# Reshaping a nanobody against a TfoX domain protein

Our target was a TfoX N-terminal domain-containing protein from Bacteroidota.

Target sequence: MTPAELYFTTLIELIPDAQPGKMFGALCMKMPNGKSGAMFWKDHLVVRLQGKEMEMALALSGARIFEPMEGRPMNGWVQVPFAHKNKWMAFAKQSAATAALLEKKPAKKKK

Starting nanobody: QVQLVESGGGVVQPGRSLRLSCAASGFTSNIILIGWYRQAPGKQRELVASIDLRDGSINYADSVKGRFTISRDNSKNTMYLQMNSLKPEDTAVYYCATAEASRLAIDQYWGQGTQVTVSS

Structure prediction before any mutation:
Amino acid sequence: MTPAELYFTTLIELIPDAQPGKMFGALCMKMPNGKSGAMFWKDHLVVRLQGKEMEMALALSGARIFEPMEGRPMNGWVQVPFAHKNKWMAFAKQSAATAALLEKKPAKKKK
Amino acid sequence: QVQLVESGGGVVQPGRSLRLSCAASGFTSNIILIGWYRQAPGKQRELVASIDLRDGSINYADSVKGRFTISRDNSKNTMYLQMNSLKPEDTAVYYCATAEASRLAIDQYWGQGTQVTVSS
């Protein structure tokens, strides 16, 4: 486990109701509703932000709007490099709060 | 909405090959990861192979490295798993899966699965 991976995992353990997990072998932040509120990707934190936190994130060197396919930015999703790890807790907390708005499906969870 | 349909499973002898296909409908720019999982009887579902669609990087489980190859055909919205040198321990139900970044969270979607049986 790299230092960035360890930091990500340790950080998530400090966020209420969140747990570290894996999705396709990638570290992620699992919420109680079964959804992921954040993902770790190549020493980046990938999170859902809005308002002030989104503006702060985009001002950071190396931070970018998440673009899962070329030419298709996902407004509200940002990737933040490990160089700015001191900002990760605040961003992950906002992303966790946003993900928690989703309802958990009853019985027979998909996995 | 993403729908996933696997095909290509069957019964084969050890050392033989199979190619699994996953036809997807509803693929969007929101899909960030695609891959294959498998579940043998009495065991937990495990990752076999995945592609990160943002940069094309590929991850394999150690147990299949050098034998299995994941690929995709963007023109057909189809993902493949080429399984060579099959072993009895590869016997499992194989599921294709995707991860999609929605407005609020990252969700996973699964196919129904296709059986692969490797026996002499």
């Amino acid at each position: 486990m790299t230092p960035a991976e360890l930091y990500f995992t340790t950080l998530i353990e400090l966020i209420p109701d969140a747990q570290p997990g894996k999705m396709f072998g990638a570290l992620c932040m699992k919420m109680p509703n079964g959804k992921s509120g954040a993902m770790f990707w190549k020493d980046h934190l990938v999170v859902r932000l809005q308002g002030k936190e989104m503006e702060m994130a985009l001002a950071l060197s190396g931070a970018r709007i998440f673009e899962p396919m070329e030419g298709r930015p996902m407004n509200g999703w940002v990737q933040v490099p490990f160089a700015h790890k001191n900002k990760w807790m605040a961003f992950a907390k906002q992303s966790a709060a946003t993900a928690a708005l989703l309802e958990k499906k009853p019985a027979k969870k998909k996995k | 909405q993403v729908q996933l349909v696997e095909s290509g499973g069957g019964v084969v002898q050890p050392g033989r090959s199979l190619r699994l296909s996953c036809a997807a409908s509803g693929f969007t720019s929101n899909i960030i990861l695609i891959g294959w999982y498998r579940q043998a009887p009495g065991k937990q579902r495990e990752l076999v192979a995945s592609i990160d669609l943002r940069d094309g990087s590929i991850n394999y489980a150690d147990s299949v490295k050098g034998r299995f190859t994941i690929s995709r055909d963007n023109s057909k919205n189809t993902m493949y798993l080429q399984m060579n040198s099959l072993k009895p321990e590869d016997t499992a139900v194989y599921y294709c899966a995707t991860a999609e970044a929605s407005r609020l969270a990252i969700d996973q979607y699964w196919g129904q699965g296709t059986q692969v049986t490797v026996s002499s």

Every structure here was a computed model, and every binding outcome a prediction rather than a measurement.

## p.Leu33Tyr

We began in the binder's CDR1, numbering sequentially along each chain, where tyrosine replaced Leu33, a neighbor of target Phe24. Set against the starting design, our first incumbent, this variant was a far weaker predicted binder. It had no reliable pose, perhaps because the larger ring found no room beside Phe24.

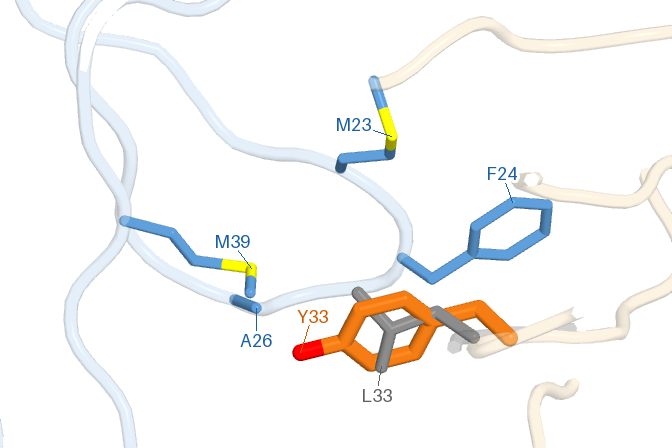
Replacement p.Leu33Tyr, with the old side chain gray, the new one orange, and target Met23, Phe24, Ala26 and Met39 blue. Throughout, dashed lines are the polar contacts of just the one model drawn; the discussion ignores those that don't recur across predictions.

## p.Leu104Tyr

Over in CDR3, tyrosine replaced Leu104, which lay against target Thr98 and Leu102. Predicted affinity increased, and this variant became the incumbent. Tyrosine kept both partners, so its broad ring probably covered the same patch more fully.

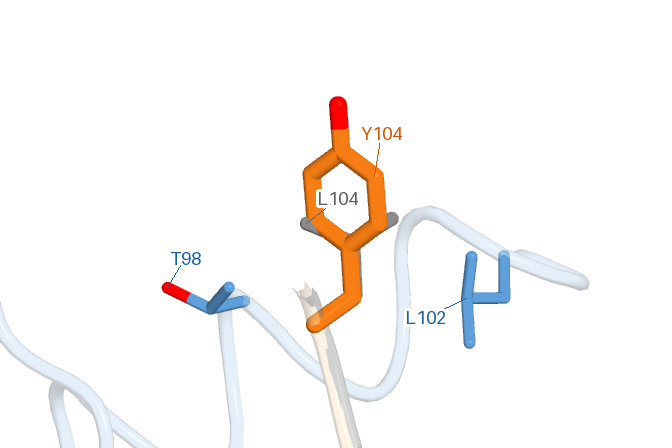
Replacement p.Leu104Tyr beside target Thr98 and Leu102.

## p.Ala101Val

The binder was next altered by p.Ala101Val, at a residue touching target Met74. Its modeled grip tightened, and the replacement was carried forward. Valine reached target Trp77 as well as Met74. That extra hydrophobic contact apparently outweighed the loss of packing between binder Asp107 and target Lys35.

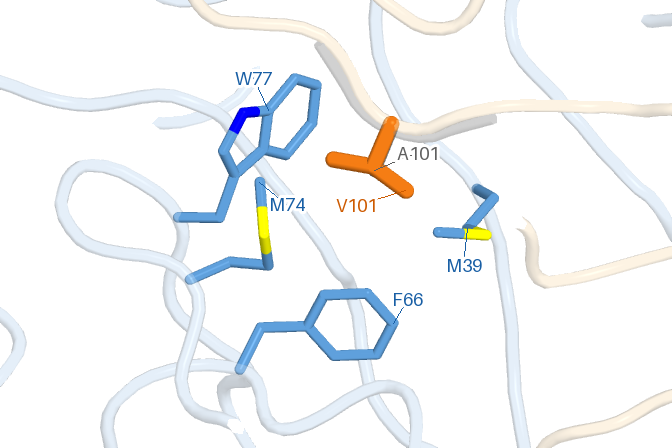
Replacement p.Ala101Val among target Met39, Phe66, Met74 and Trp77.

## p.Asn30Phe and p.Ile106Ser

Here phenylalanine replaced Asn30, which touched target Met74, and serine replaced Ile106, which nestled among target Met23, Ser36, Met39 and Trp77 and shared a backbone hydrogen bond with Ser36. Against the incumbent, this variant was a much weaker predicted binder, with no dependable pose. Stripping away isoleucine's hydrophobic bulk was a plausible cause, though either replacement could have contributed.

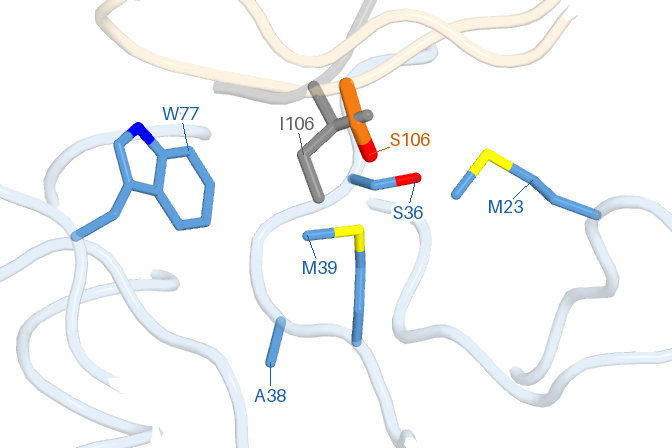
Replacement p.Ile106Ser with target Met23, Ser36, Met39 and Trp77.

## p.Leu33Pro and p.Val101Ala

Proline replaced Leu33, next to target Phe24, while Val101, against target Met74 and Trp77, reverted to alanine. Predicted affinity fell sharply, and the binder could not be placed with confidence. The reversion undid a gain we had already seen, and proline may also have distorted the CDR1 backbone.

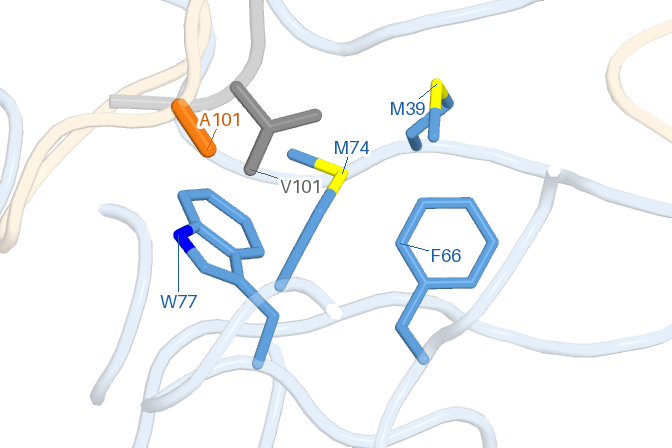
Replacement p.Val101Ala near target Met39, Phe66, Met74 and Trp77.

## p.Asn30Ile and p.Ala105Gly

The binder was altered by p.Asn30Ile and p.Ala105Gly, at residues touching target Met74 and Lys35, respectively. Its modeled grip stayed about as it was, so the incumbent remained.

Isoleucine spread across target Pro68, Met69, Arg72 and Met74, while glycine merely grazed target Ser36 and Trp77. Binder Asp107 regained its packing against target Lys35. Gains and losses may have canceled, or neither replacement mattered much.

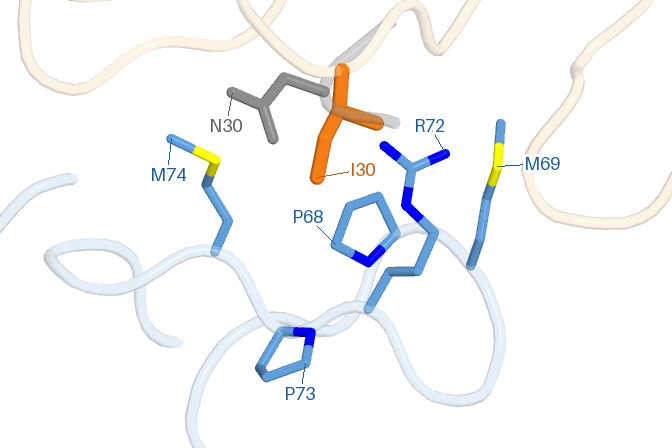
Replacement p.Asn30Ile beside target Pro68, Met69, Arg72 and Met74.

## p.Ala97Trp

Now tryptophan replaced Ala97, whose methyl group met target Phe24. Compared with the incumbent, the variant was a far weaker predicted binder. No trustworthy pose emerged, and the likely difficulty was that the indole needed space already occupied by Phe24.

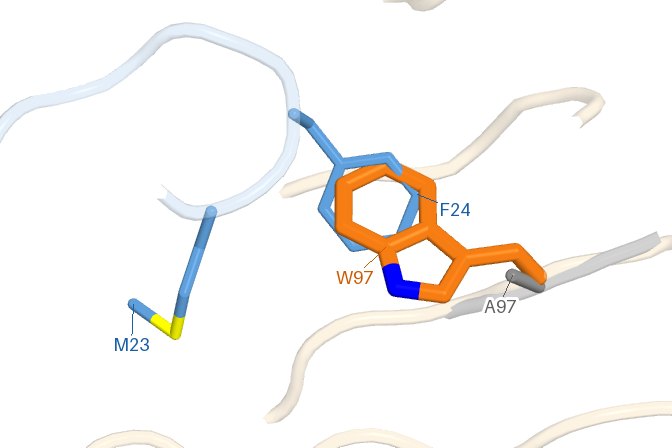
Replacement p.Ala97Trp laid onto the earlier design's pose, with target Met23 and Phe24.

## p.Arg54Val and p.Ile106Tyr

In CDR2, valine replaced Arg54, which lay along target Trp41, Phe66 and Pro68. Tyrosine also replaced Ile106, amid target Met23, Ser36, Met39 and Trp77. Predicted affinity dropped steeply, leaving the pose uncertain. Tyrosine may have overfilled the space that suited isoleucine, but we could not separate its effect from valine's.

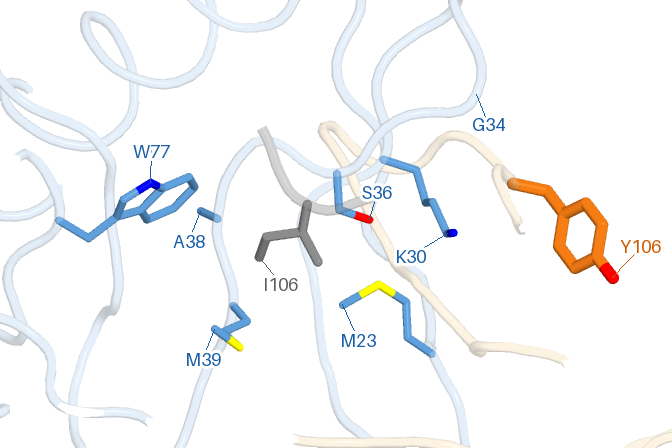
Replacement p.Ile106Tyr laid onto the earlier design's pose, with target Met23, Ser36, Met39 and Trp77.

## p.Arg54Gly and p.Gln108Met

The binder was altered by p.Arg54Gly, removing the side chain along target Trp41, Phe66 and Pro68, and by p.Gln108Met, where glutamine had touched target Met23 and Phe24 and hydrogen-bonded to Lys30. Its modeled grip tightened, giving us a new incumbent.

Glycine only brushed target Pro68 and Met69, while methionine stayed against Met23 and Phe24. Binder Asn30 and Ile106 lost their packing against target Met74 and Ser36, respectively. Methionine may have suited its nonpolar neighbors better, or glycine may have relaxed CDR2; neither was tested alone.

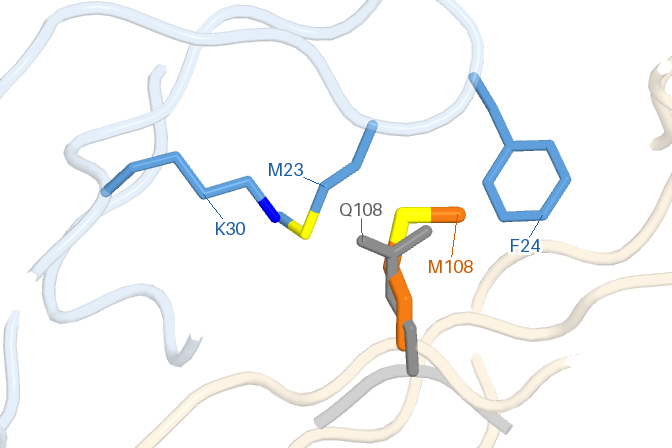
Replacement p.Gln108Met with target Met23, Phe24 and Lys30.

## p.Ile34Tyr and p.Tyr104Asn

Tyrosine replaced Ile34, which scarcely reached target Phe24, and asparagine replaced Tyr104, by then resting on target Arg48, Thr98 and Leu102. Set against the incumbent, this variant was a weaker predicted binder. Position 34 remained marginal, while asparagine lost the Arg48 contact. That suggested the ring at 104 was missed, although strain at 34 was also possible.

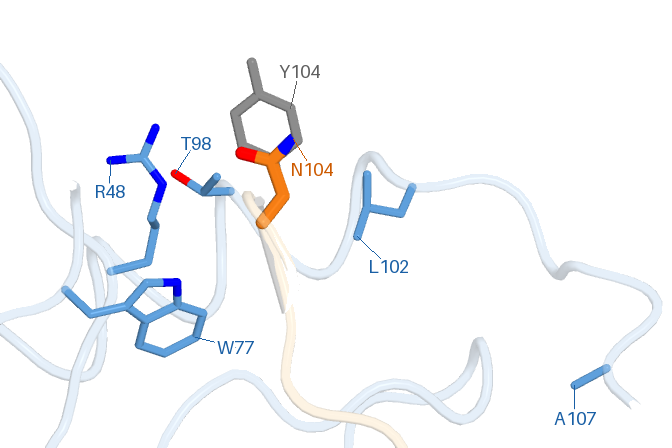
Replacement p.Tyr104Asn near target Arg48, Trp77, Thr98 and Leu102.

## p.Asp52Trp

Back in CDR2, tryptophan replaced Asp52, which at this stage just grazed target Lys42. Predicted affinity was roughly maintained, and the incumbent stayed. The indole settled against target Trp41 and Pro68, and binder Asp107 packed against target Lys35, but binder Tyr104 lost target Arg48. We seemed to be trading contact in one place for contact in another.

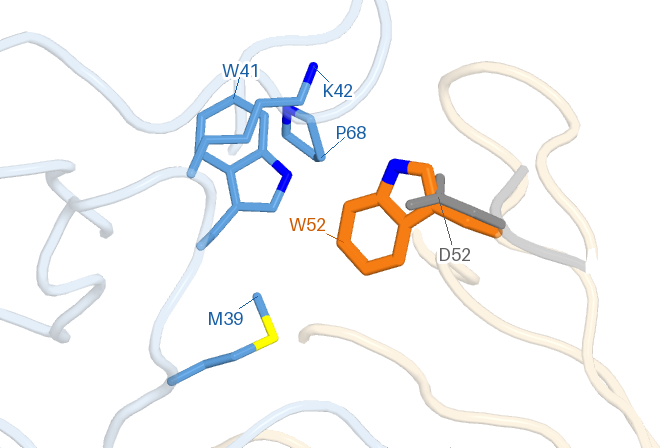
Replacement p.Asp52Trp beside target Met39, Trp41, Lys42 and Pro68.

## p.Gly35Arg and p.Ile106Leu

The binder was altered by p.Gly35Arg, at the fringe of target Phe24, and p.Ile106Leu, among target Met23, Met39 and Trp77. Its modeled grip loosened greatly, and no convincing pose remained. A long, charged arginine probably crowded Phe24, although leucine's different branching could also have mattered.

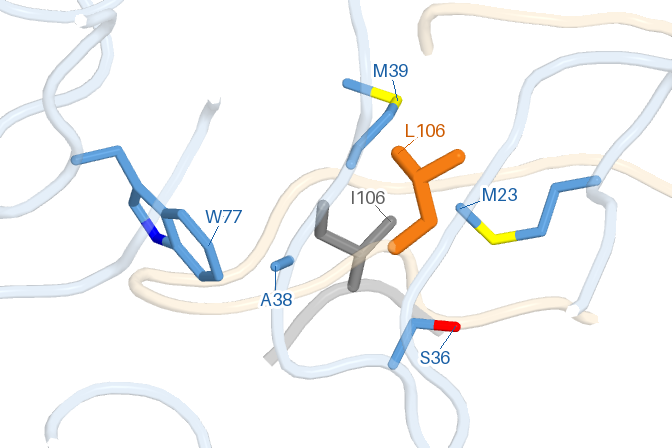
Replacement p.Ile106Leu laid onto the earlier design's pose, with target Met23, Ser36, Met39 and Trp77.

## p.Ala97Ile and p.Met108Ser

Isoleucine replaced Ala97, against target Phe24, and serine replaced Met108, against target Met23 and Phe24. Beside the incumbent, this variant was a far weaker predicted binder.

Isoleucine still met Phe24, but serine only skimmed target Met23 and Lys105. New packing of binder Ala99 against target Met23, and of binder Asp107 against target Lys35, did not compensate. Crowding at 97 and lost hydrophobic cover at 108 were both plausible causes.

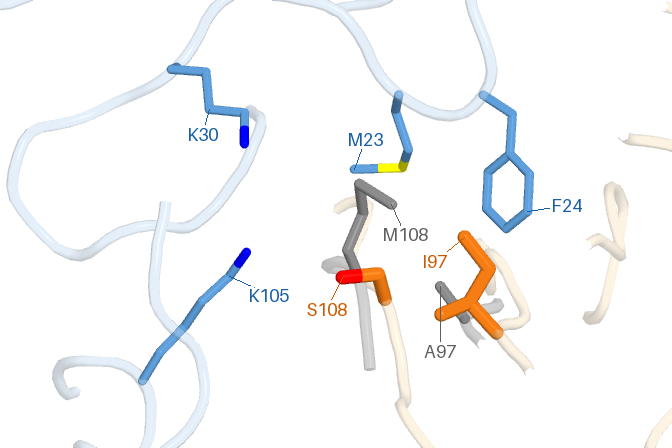
Replacements p.Met108Ser and p.Ala97Ile with target Met23, Phe24, Lys30 and Lys105.

## p.Gly54Ile

Isoleucine next replaced Gly54, which lightly touched target Pro68 and Met69. Predicted affinity decreased greatly. Yet isoleucine packed against target Trp41 and Pro68, and binder Asn30 recovered target Met74, so the contacts did not explain the result. Since arginine had been accommodated here, perhaps the loop specifically disfavored branching close to the backbone.

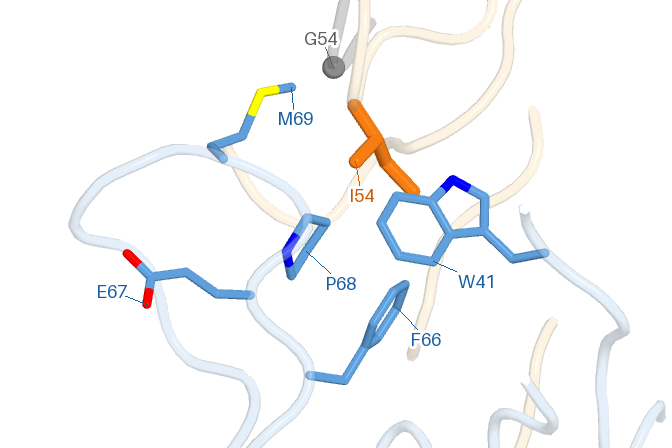
Replacement p.Gly54Ile near target Trp41, Phe66, Pro68 and Met69.

## p.Ile32Leu

The binder was altered by p.Ile32Leu, at a CDR1 residue resting on target Met39 and Pro68. Its modeled grip loosened. Leucine kept those partners and added target Trp41 and Phe66, while binder Asn30 regained target Met74. Again the contacts offered no explanation, though isoleucine's shape may have supported the loop better.

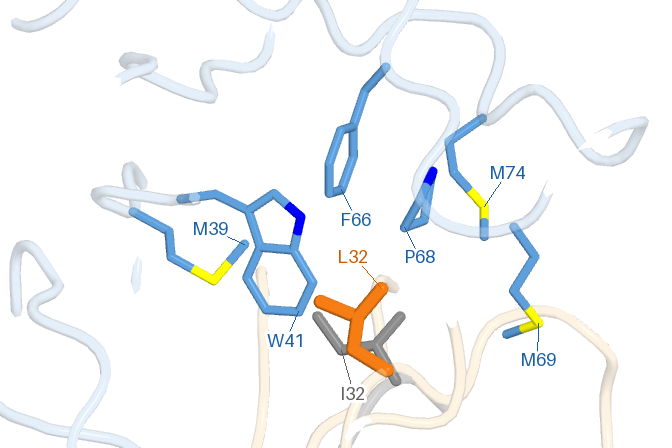
Replacement p.Ile32Leu among target Met39, Trp41, Phe66 and Pro68.

## p.Ala97Met

Flexible methionine then replaced Ala97, beside target Phe24. Set against the incumbent, the variant was a much weaker predicted binder, without a reliable pose. Taken with the tryptophan and isoleucine variants, this suggested a size limit that flexibility could not overcome.

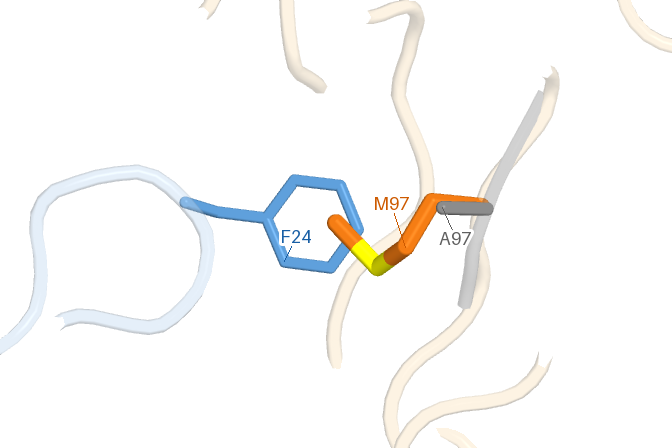
Replacement p.Ala97Met laid onto the earlier design's pose, with target Phe24.

## p.Tyr104Ser

Serine replaced Tyr104, which lay across target Arg48, Thr98 and Leu102. Predicted affinity decreased sharply. Only the Leu102 contact survived. Both side chains carried a hydroxyl, so tyrosine's value probably lay in the reach and surface of its ring.

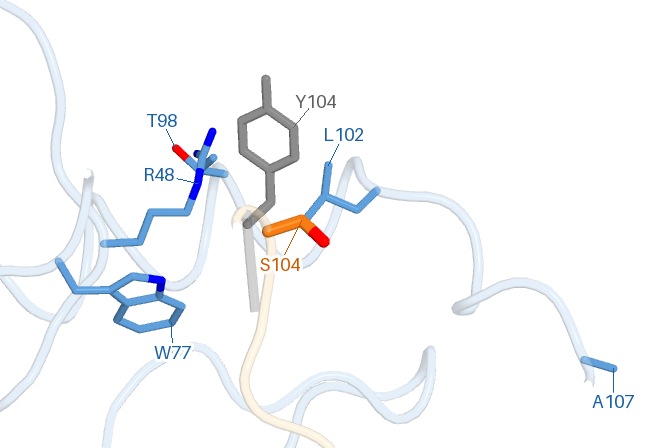
Replacement p.Tyr104Ser with target Arg48, Trp77, Thr98 and Leu102.

## The resulting design and what the target favored

The best design overall carried p.Arg54Gly, p.Ala101Val, p.Leu104Tyr and p.Gln108Met. It had a confidently modeled interface and was predicted to bind far better than the starting nanobody.

Final sequence: QVQLVESGGGVVQPGRSLRLSCAASGFTSNIILIGWYRQAPGKQRELVASIDLGDGSINYADSVKGRFTISRDNSKNTMYLQMNSLKPEDTAVYYCATAEVSRYAIDMYWGQGTQVTVSS

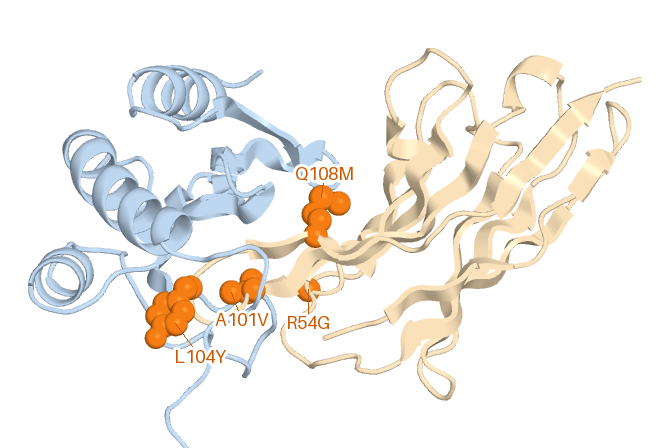
The whole final complex, with the target pale blue, the binder pale orange, and side chains that differ from the start as orange spheres.

So what did this target want? The predictions favored a snug, largely hydrophobic enclosure for target Phe24, built from binder Leu33, Tyr37, Leu47, Ser50, Ala97, Ala99 and Met108, with Tyr37 also hydrogen-bonding to the Phe24 backbone. Along CDR3, they favored valine at 101 against target Met74 and Trp77, and an aromatic ring at 104 over target Arg48, Thr98 and Leu102. Isoleucine looked safest at 106, though it was never replaced alone.

Polar contacts, left untested, framed this packing. The backbones of binder Ser102, Arg103 and Ile106 hydrogen-bonded to target Trp77, Arg48 and Ser36, respectively, while binder Asp55 and Asp107 formed salt bridges with target Lys42 and Lys35.

The predictions also favored isoleucine over leucine at binder position 32, and glycine over isoleucine at 54. They argued against extra bulk at 33 or 97, against small polar residues at 104, and against assuming that more contacts meant a tighter grip.